A lone phenylalanine sits in a loop of the site considered here, a surface otherwise made largely of aliphatic side chains and glycines, with a few polar and charged residues. The site belongs to the target, a DUF4440 domain-containing protein from Alphaproteobacteria.

The target sequence is: MSLSQPAELPRTFAVLWGARDALGLSQLFVEDGELLSLTGGAAQGRAAIAELMAGEFAGAFQRARLVTGRTRLRPIGSAVTVLMQRFVLSGLVDEAGQDAGRIGAVLCATLERLGPEDWQIVTAQFVVES

The starting design is a helical minibinder of 93 residues: MLEELRKLLAEAEKEFEEIENSGLSPEEKAEKATDLGEDLERRYQQIRREGEEKDPNPSTEVRNKLFDIKVRYIHLMSRIERLLEELAKEIAQ

In silico complex, binder last:
Amino acid sequence: MSLSQPAELPRTFAVLWGARDALGLSQLFVEDGELLSLTGGAAQGRAAIAELMAGEFAGAFQRARLVTGRTRLRPIGSAVTVLMQRFVLSGLVDEAGQDAGRIGAVLCATLERLGPEDWQIVTAQFVVES
Amino acid sequence: MLEELRKLLAEAEKEFEEIENSGLSPEEKAEKATDLGEDLERRYQQIRREGEEKDPNPSTEVRNKLFDIKVRYIHLMSRIERLLEELAKEIAQ
Repeated sequence: MSLSQPAELPRTFAVLWGARDALGLSQLFVEDGELLSLTGGAAQGRAAIAELMAGEFAGAFQRARLVTGRTRLRPIGSAVTVLMQRFVLSGLVDEAGQDAGRIGAVLCATLERLGPEDWQIVTAQFVVES
Repeated sequence: MLEELRKLLAEAEKEFEEIENSGLSPEEKAEKATDLGEDLERRYQQIRREGEEKDPNPSTEVRNKLFDIKVRYIHLMSRIERLLEELAKEIAQ
């Protein structure tokens, strides 16, 4: 799976996240892509990214959803774009399984153009906005 | 690390509620809430730093639990900040 343009990433990411589609999310990355996740997990390669995200969906994010906020795109030439995406992470649960509300989060992604309508994530960092 | 953080958060949450519900003056409440916020931040960061030195690559299960605690921490710090803002308005009139 790939993005036809960088601007598609926020919605595509939020949709796949809401579907708990760890494999789909990993396929947005280049084969040797890297992710630093919200829990501080680090993964290199699509398989490791899928495993990391699946583990988070089984735990901290079992009911969490991403609500899209402000998007900022910064093209660097014609082949690279840096994307800063604010999300609200809602539907969090506490250790007792009770509603724990929401927090802000930012996805910072560097995308590379691999073809005319083929953009993929090279690296991404997902951080809590405090 | 997890047990220490849970204890810290539970104690800080209880102390915050005691301050919030006290009959103290706005100035006294503001002083106590400020001290609570500073002590909570210092102790939270210390426990996290020490735990990360002992286990720099925690399991997914541990990372998930630490994230839940981080959410609790962020929310408590926000509650402290909001109280201080409200008290500042009372003091200023």

The binder meets the target mainly through its third helix, while R6 in its first helix forms a salt bridge with target E95. All structures and effects on binding described here come from computation, and none from experiment.

The first mutant, N64I in the binder's third helix, ranks lower than the starting design. The asparagine hydrogen-bonds to the backbone of target G55 and A60 and rests against G59 and A60. Isoleucine keeps only the packing on A60, and binder T60 and F67 lose their contacts with target G55 and A60, respectively. Exposed backbone probably suits a small amide better than a branched hydrocarbon that cannot pair with it.

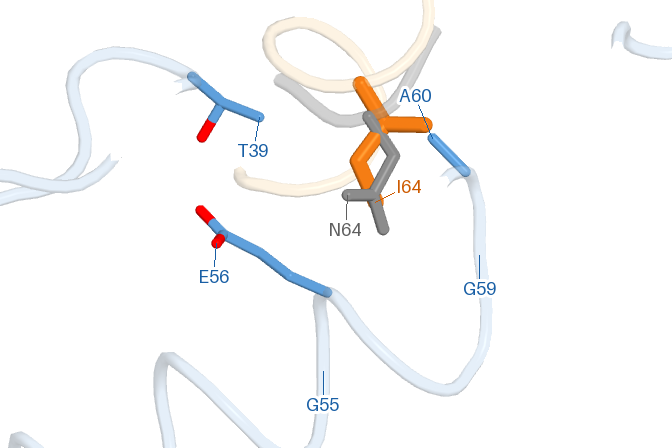
Binder replacement N64I near target T39, G55, E56, G59 and A60, with the old side chain in gray, the new one in orange and target residues in blue. Only one of the repeated predictions is pictured each time, with dashes for its possible hydrogen bonds; a bond that most other predictions lack is treated as absent in the text.

The triple mutant R63Y+F67I+I74L ranks far lower. In the starting design, binder R63 hydrogen-bonds to target T39 and lies against T39 and G41, while binder I74 only grazes target V128. Binder F67 nestles among target L38, T39, A60, L89, I103, V128 and the loop phenylalanine, F61. The mutant cannot be placed reliably on the target, so its contacts are unknown. Removing a ring from such nonpolar surroundings is a plausible cost, but the effects of the three replacements cannot be separated.

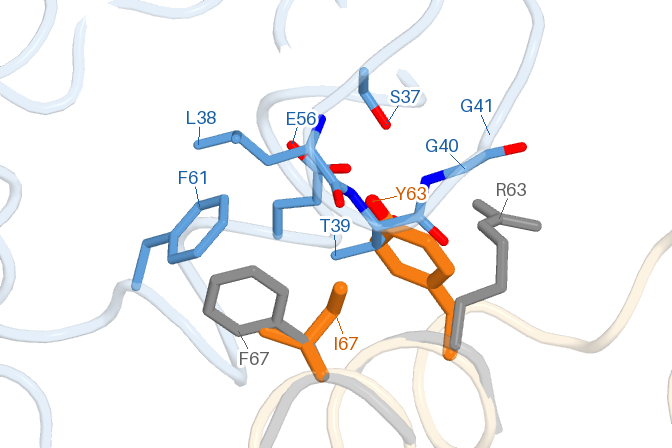
Binder replacements F67I and R63Y, overlaid on the earlier pose, with target S37, L38, T39, G40, G41, E56 and F61.

K70L is predicted to be harmless, though it brings no gain. The binder's lysine leans on target V128 from the third helix, whereas the shorter leucine hardly reaches it. Neither the charge nor this contact seems to count for much, and the lysine stays.

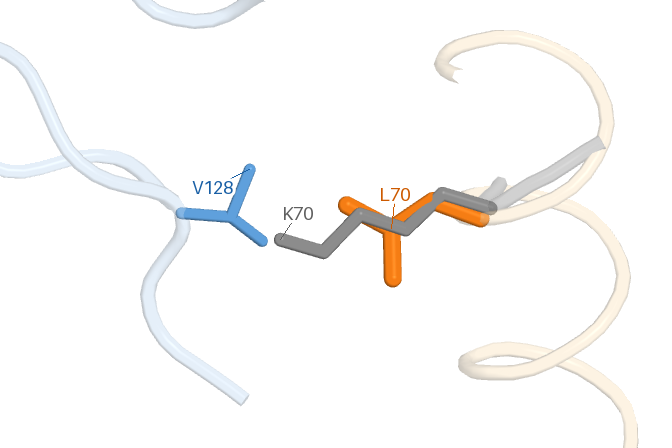
Binder replacement K70L beside target V128.

With V71A, the design ranks far lower. Binder V71, one helical turn beyond F67, fits against target L92 and I103, and with alanine there the model finds no dependable arrangement of the complex. The two methyl groups that are removed probably fill space between these aliphatic side chains that alanine would leave empty.

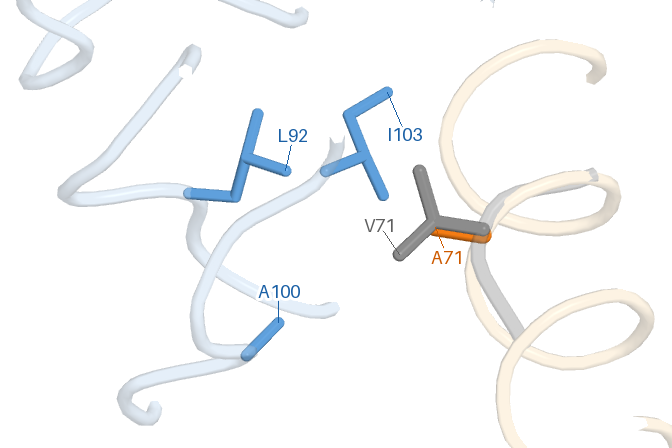
Binder replacement V71A, overlaid on the earlier pose, with target L92, A100 and I103.

A10S, in the binder's first helix, leaves the ranking about where it is. Neither alanine nor serine makes a lasting contact with the target, so the added hydroxyl has no evident partner across the interface. The replacement is not kept.

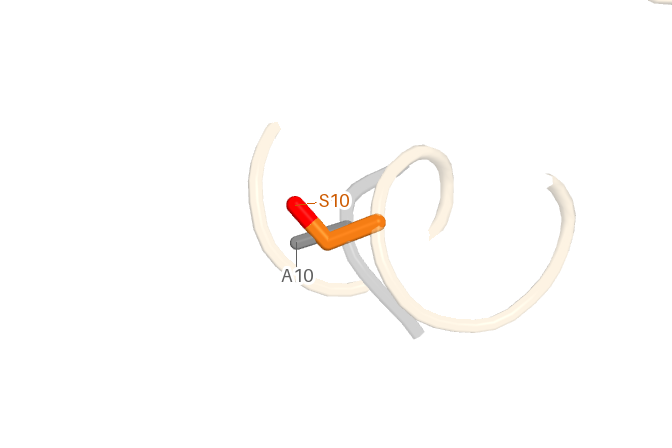
Binder replacement A10S, with no target residue near enough to be drawn.

The combination R6H+R63H+D68N is predicted to be harmful. At binder position 6, the salt bridge to target E95 becomes a hydrogen bond. Binder H63 bonds to the backbone of target T39 and lies along T39, G40 and G41, while binder N68 settles against target D94. Nearby, binder F67 gains target L92 but parts from A60 and V128. The loss of the charged arginines or the altered seating of the ring could be responsible, but no single replacement can be blamed.

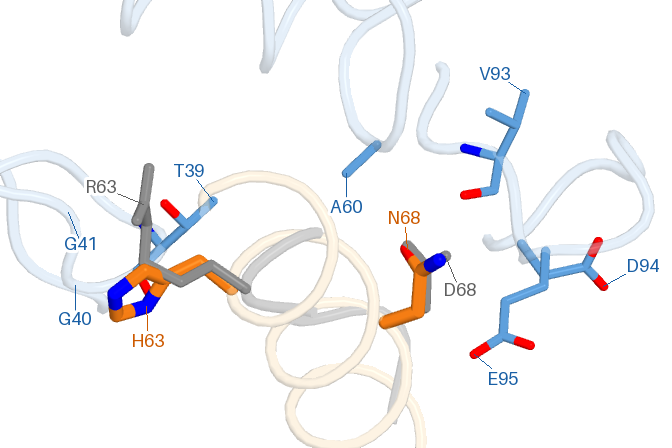
Binder replacements R63H and D68N with target T39, G40, G41, A60, V93, D94 and E95.

The H75M mutant ranks about level with the starting design and is set aside. Binder H75, further along the third helix, hydrogen-bonds to the backbone of target R102 and touches I103. Methionine exchanges these interactions for packing against target G101 and R102, apparently an even trade along this loop.

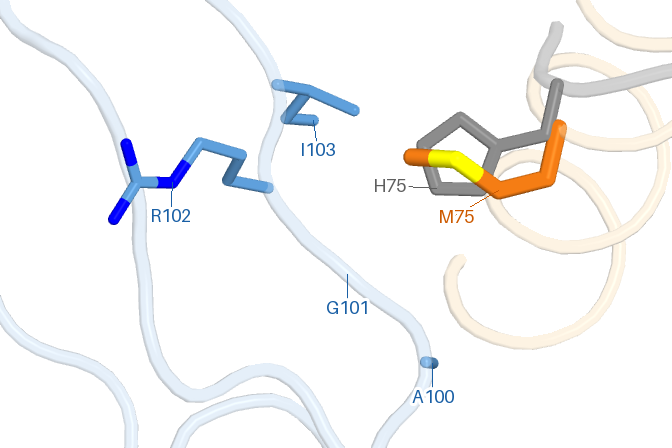
Binder replacement H75M beside target A100, G101, R102 and I103.

R63V is predicted to be very harmful. Where the binder's arginine reaches target T39 and G41, the valine mutant yields no trustworthy placement at all. A short, branched side chain probably cannot span the distance to this stretch of the target. Valine also lacks the charge and is less at home in a helix, either of which may add to the cost.

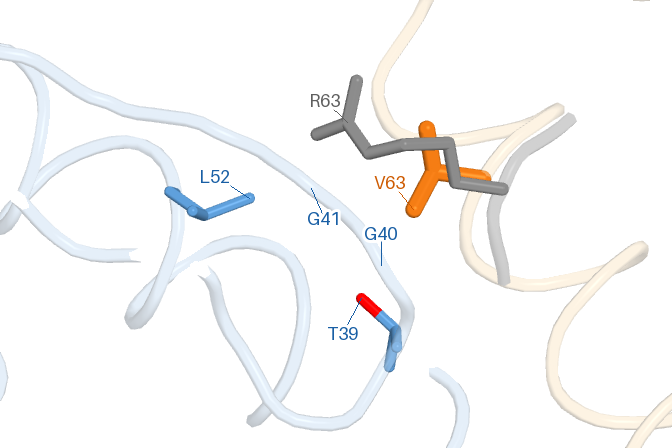
Binder replacement R63V with target T39, G40, G41 and L52.

Adding a hydroxyl through F67Y makes the design rank far lower. The binder's phenylalanine occupies a mostly nonpolar pocket that includes target L38, F61, L89 and I103, but the tyrosine mutant's position is too uncertain for contacts to be assigned. A buried hydroxyl needs both room and a hydrogen-bonding partner, and this pocket may offer neither.

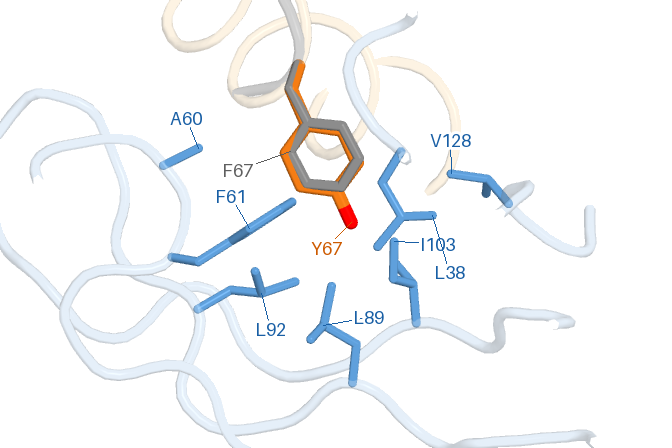
Binder replacement F67Y, overlaid on the earlier pose, among target L38, A60, F61, L89, L92, I103 and V128.

D68I ranks higher than the starting design and becomes the best design so far. The binder's aspartate only brushes target A60, V93 and E95, whereas isoleucine sits against A60, V93, D94 and A100. Its neighbors adjust as well: binder K65 meets target E95, binder I74 meets target I103, and binder F67 trades target A60 and I103 for L92, while binder N64 loses target G59. The likely benefit is that a carboxylate close to the target's acidic D94 and E95 gives way to a side chain able to cover the loop's nonpolar surface. Subsequent mutants carry I68.

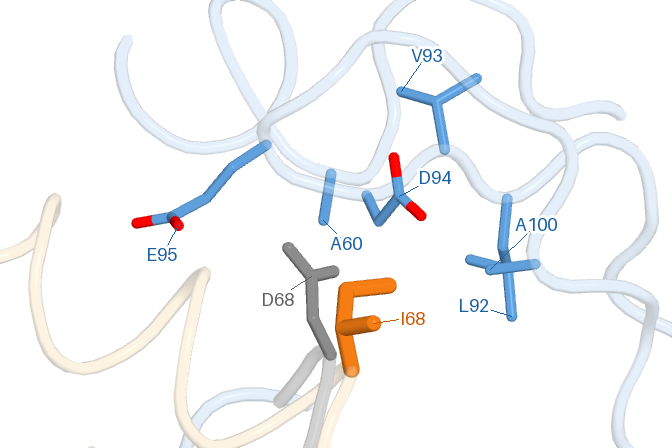
Binder replacement D68I with target A60, L92, V93, D94, E95 and A100.

On this background, H75N makes no appreciable difference to the ranking and is not adopted here. Like histidine, the asparagine hydrogen-bonds to the backbone of target R102, and it adds a bond to the backbone of A100. Elsewhere, binder N64 regains target G59 and bonds to the A60 backbone. However, binder R63 loses its bond to target T39, binder I68 leaves target A100, and binder E61 comes near the like charge of target E95. The gains and losses appear to cancel.

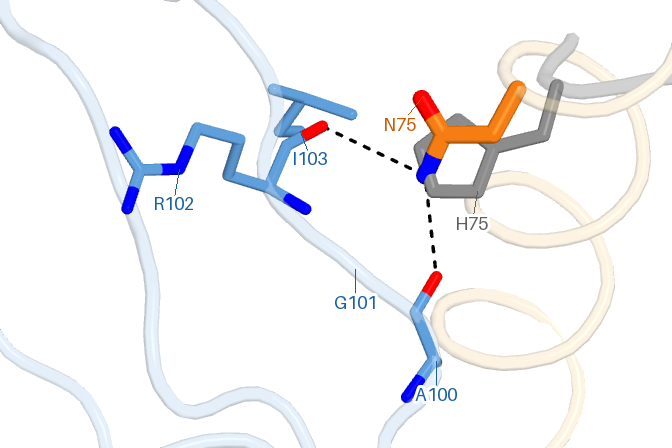
Binder replacement H75N near target A100, G101, R102 and I103.

The E61D mutant ranks about the same as the best design so far. Although binder position 61 lies in the third helix, neither acid holds a steady contact with the target. Shortening the side chain while preserving its charge has little to disturb, and glutamate is retained.

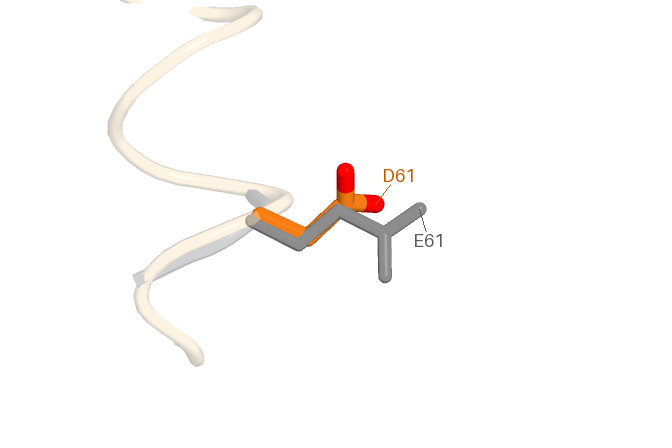
Binder replacement E61D, with no target residue within drawing distance.

R63Y on its own ranks far lower. The tyrosine lies along target T39, G40 and G41 but lacks the arginine's hydrogen bond to T39. Further along the helix, binder I68, K70 and V71 lose touch with target V93, V128 and I103, respectively. The rigid ring may therefore find local packing at the expense of the fit of the rest of the helix.

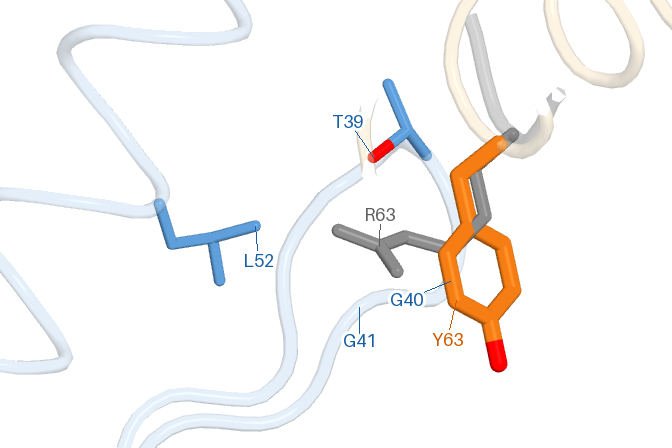
Binder replacement R63Y with target T39, G40, G41 and L52.

T60Q is predicted to be helpful, and it joins D68I in the best design so far. The binder's threonine simply rests on target G55. Glutamine preserves that contact and also hydrogen-bonds to target T39, presumably because its longer side chain carries a polar group further from the helix. Binder R63 gives up its own bond to T39, and binder N64 and I68 lose packing on target A60 and V93, respectively. Since the design improves regardless, the hydrogen bond to T39 apparently need not come from the arginine.

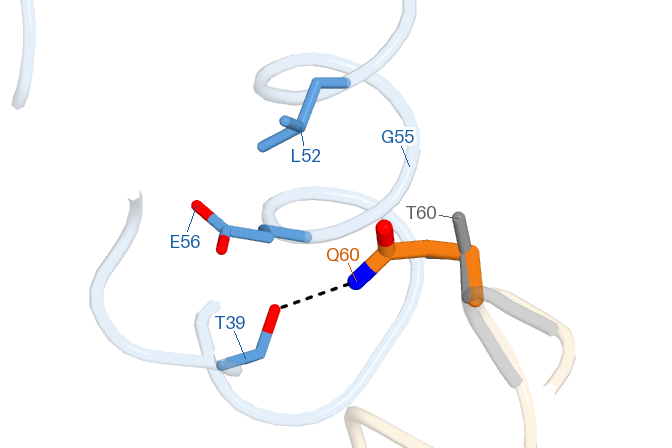
Binder replacement T60Q with target T39, L52, G55 and E56.

The mutant E41K+H75N+K89V ranks higher, and all three replacements are carried forward. Binder positions 41, in the second helix, and 89, late in the third, have no persistent contact with the target before or after. Binder N75 bonds to the backbone of target R102 just as histidine does. Binder N64 gains packing on target G59 and A60, while binder I68 loses target A100. These small shifts do not clearly explain the improvement. H75N alone is neutral on an earlier background, so the distant replacements may contribute through the binder's own structure or charge, but neither is tested separately.

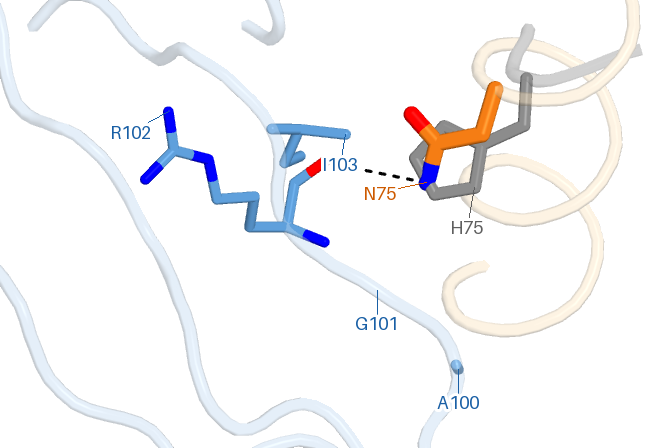
Binder replacement H75N alongside target A100, G101, R102 and I103.

With V71L, the design ranks lower than the best design so far. Leucine keeps the valine's contacts with target L92 and I103 and reaches A100 too. However, binder K65 loses its salt bridge to target E95, and binder I68 separates from target L92. Together with the alanine result, this suggests a space fitted to valine, in which a larger residue displaces its neighbors.

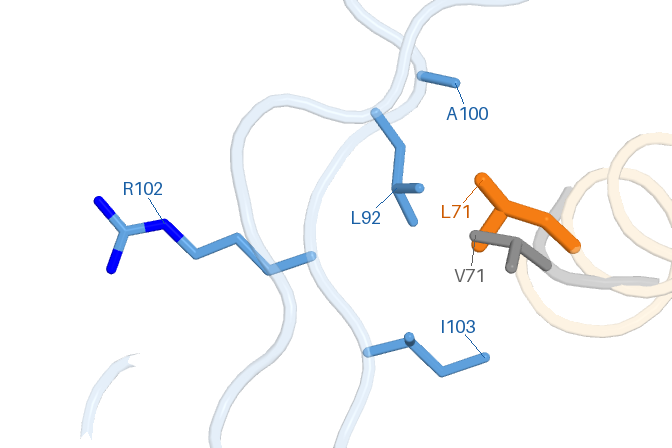
Binder replacement V71L with target L92, A100, R102 and I103.

Taken together, N64L+I74Y+N75W are predicted to be strongly harmful. Binder L64 touches target T39, E56 and A60 but cannot make the asparagine's bond to the G55 backbone. Binder Y74 spreads over target I103, V128 and S130, where isoleucine only skims V128 and E129. Binder W75 lies on target G101 and R102 without the former backbone bond. In addition, binder Q60 switches from target T39 to the backbone of L52, and binder F67 loses target L92. The added bulk seems a poor exchange for the polar contacts it displaces, although each replacement's share is unknown.

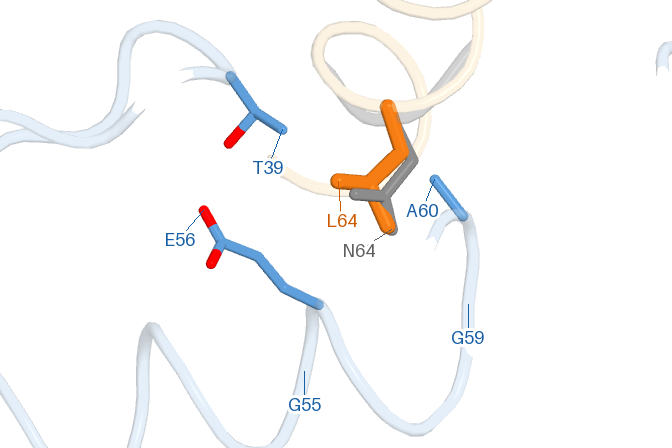
Binder replacement N64L near target T39, G55, E56, G59 and A60.

F67Y, now made in the best design so far, again ranks far lower. This time the contacts can be read: tyrosine keeps the phenylalanine's packing against target L38, T39, F61, L89 and L92, but loses V128 and shows no hydrogen bond to the target. So large a penalty for so similar a fit supports the inference that the pocket disfavors an unpaired hydroxyl.

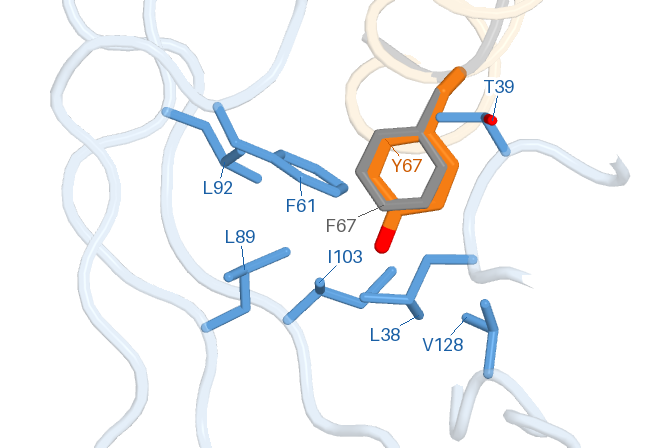
Binder replacement F67Y among target L38, T39, F61, L89, L92, I103 and V128.

The R63N mutant ranks lower and is not kept. In this background the binder's arginine stretches along target T39, G40 and G41 without a hydrogen bond, and asparagine reaches only T39. Glycines leave the target's backbone open to close approach, and a long, flexible side chain with a flat tip probably covers it better than a short amide. A role for the positive charge cannot be excluded.

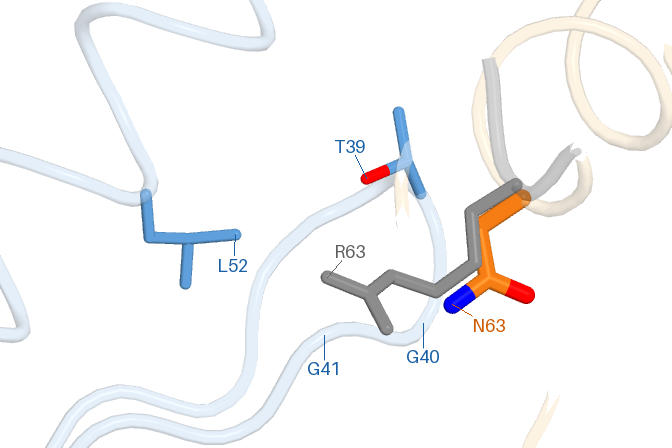
Binder replacement R63N with target T39, G40, G41 and L52.

The best design overall carries E41K+T60Q+D68I+H75N+K89V. It ranks far higher than the starting design, and its interface is predicted with confidence.

Its sequence is: MLEELRKLLAEAEKEFEEIENSGLSPEEKAEKATDLGEDLKRRYQQIRREGEEKDPNPSQEVRNKLFIIKVRYINLMSRIERLLEELAVEIAQ

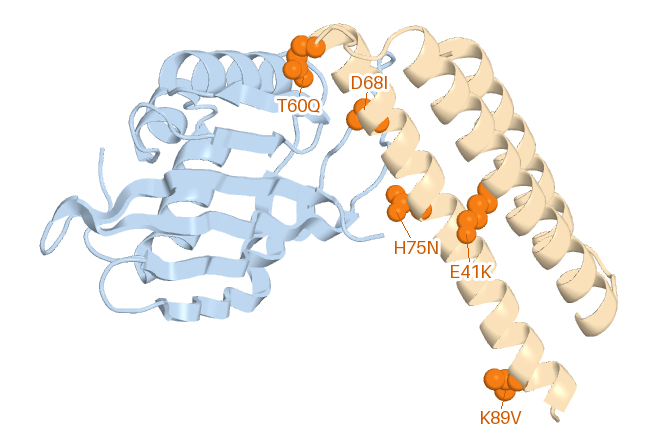
The whole final complex, with the target in pale blue, the binder in pale orange and the side chains that differ from the start as orange spheres.

Against this target, the predictions favor a helix with a closely fitted nonpolar center at binder positions 67, 68 and 71. Phenylalanine at 67 suits the pocket formed by target L38, T39, F61, L89, L92 and V128. Isoleucine at 68 is preferred to aspartate beside target A60, L92 and D94, and valine at 71 fits target L92 and I103 better than either alanine or leucine.

Around that center, the predictions favor polar side chains with suitable reach: glutamine at binder position 60 to bond to target T39, arginine at 63 to lie along target T39 to G41, and asparagine at 64 to bond to the backbone of target G55. Binder R6 and K65 both pair with target E95 in the final model, although neither is varied alone. Binder position 75 accepts histidine, asparagine or methionine, and the replacements tried at 10, 61 and 70 are neutral. The changes to avoid, by these predictions, are a hydroxyl on the ring at 67, a smaller or larger side chain at 71, a short or aromatic residue at 63, and a hydrocarbon in place of the amide at 64.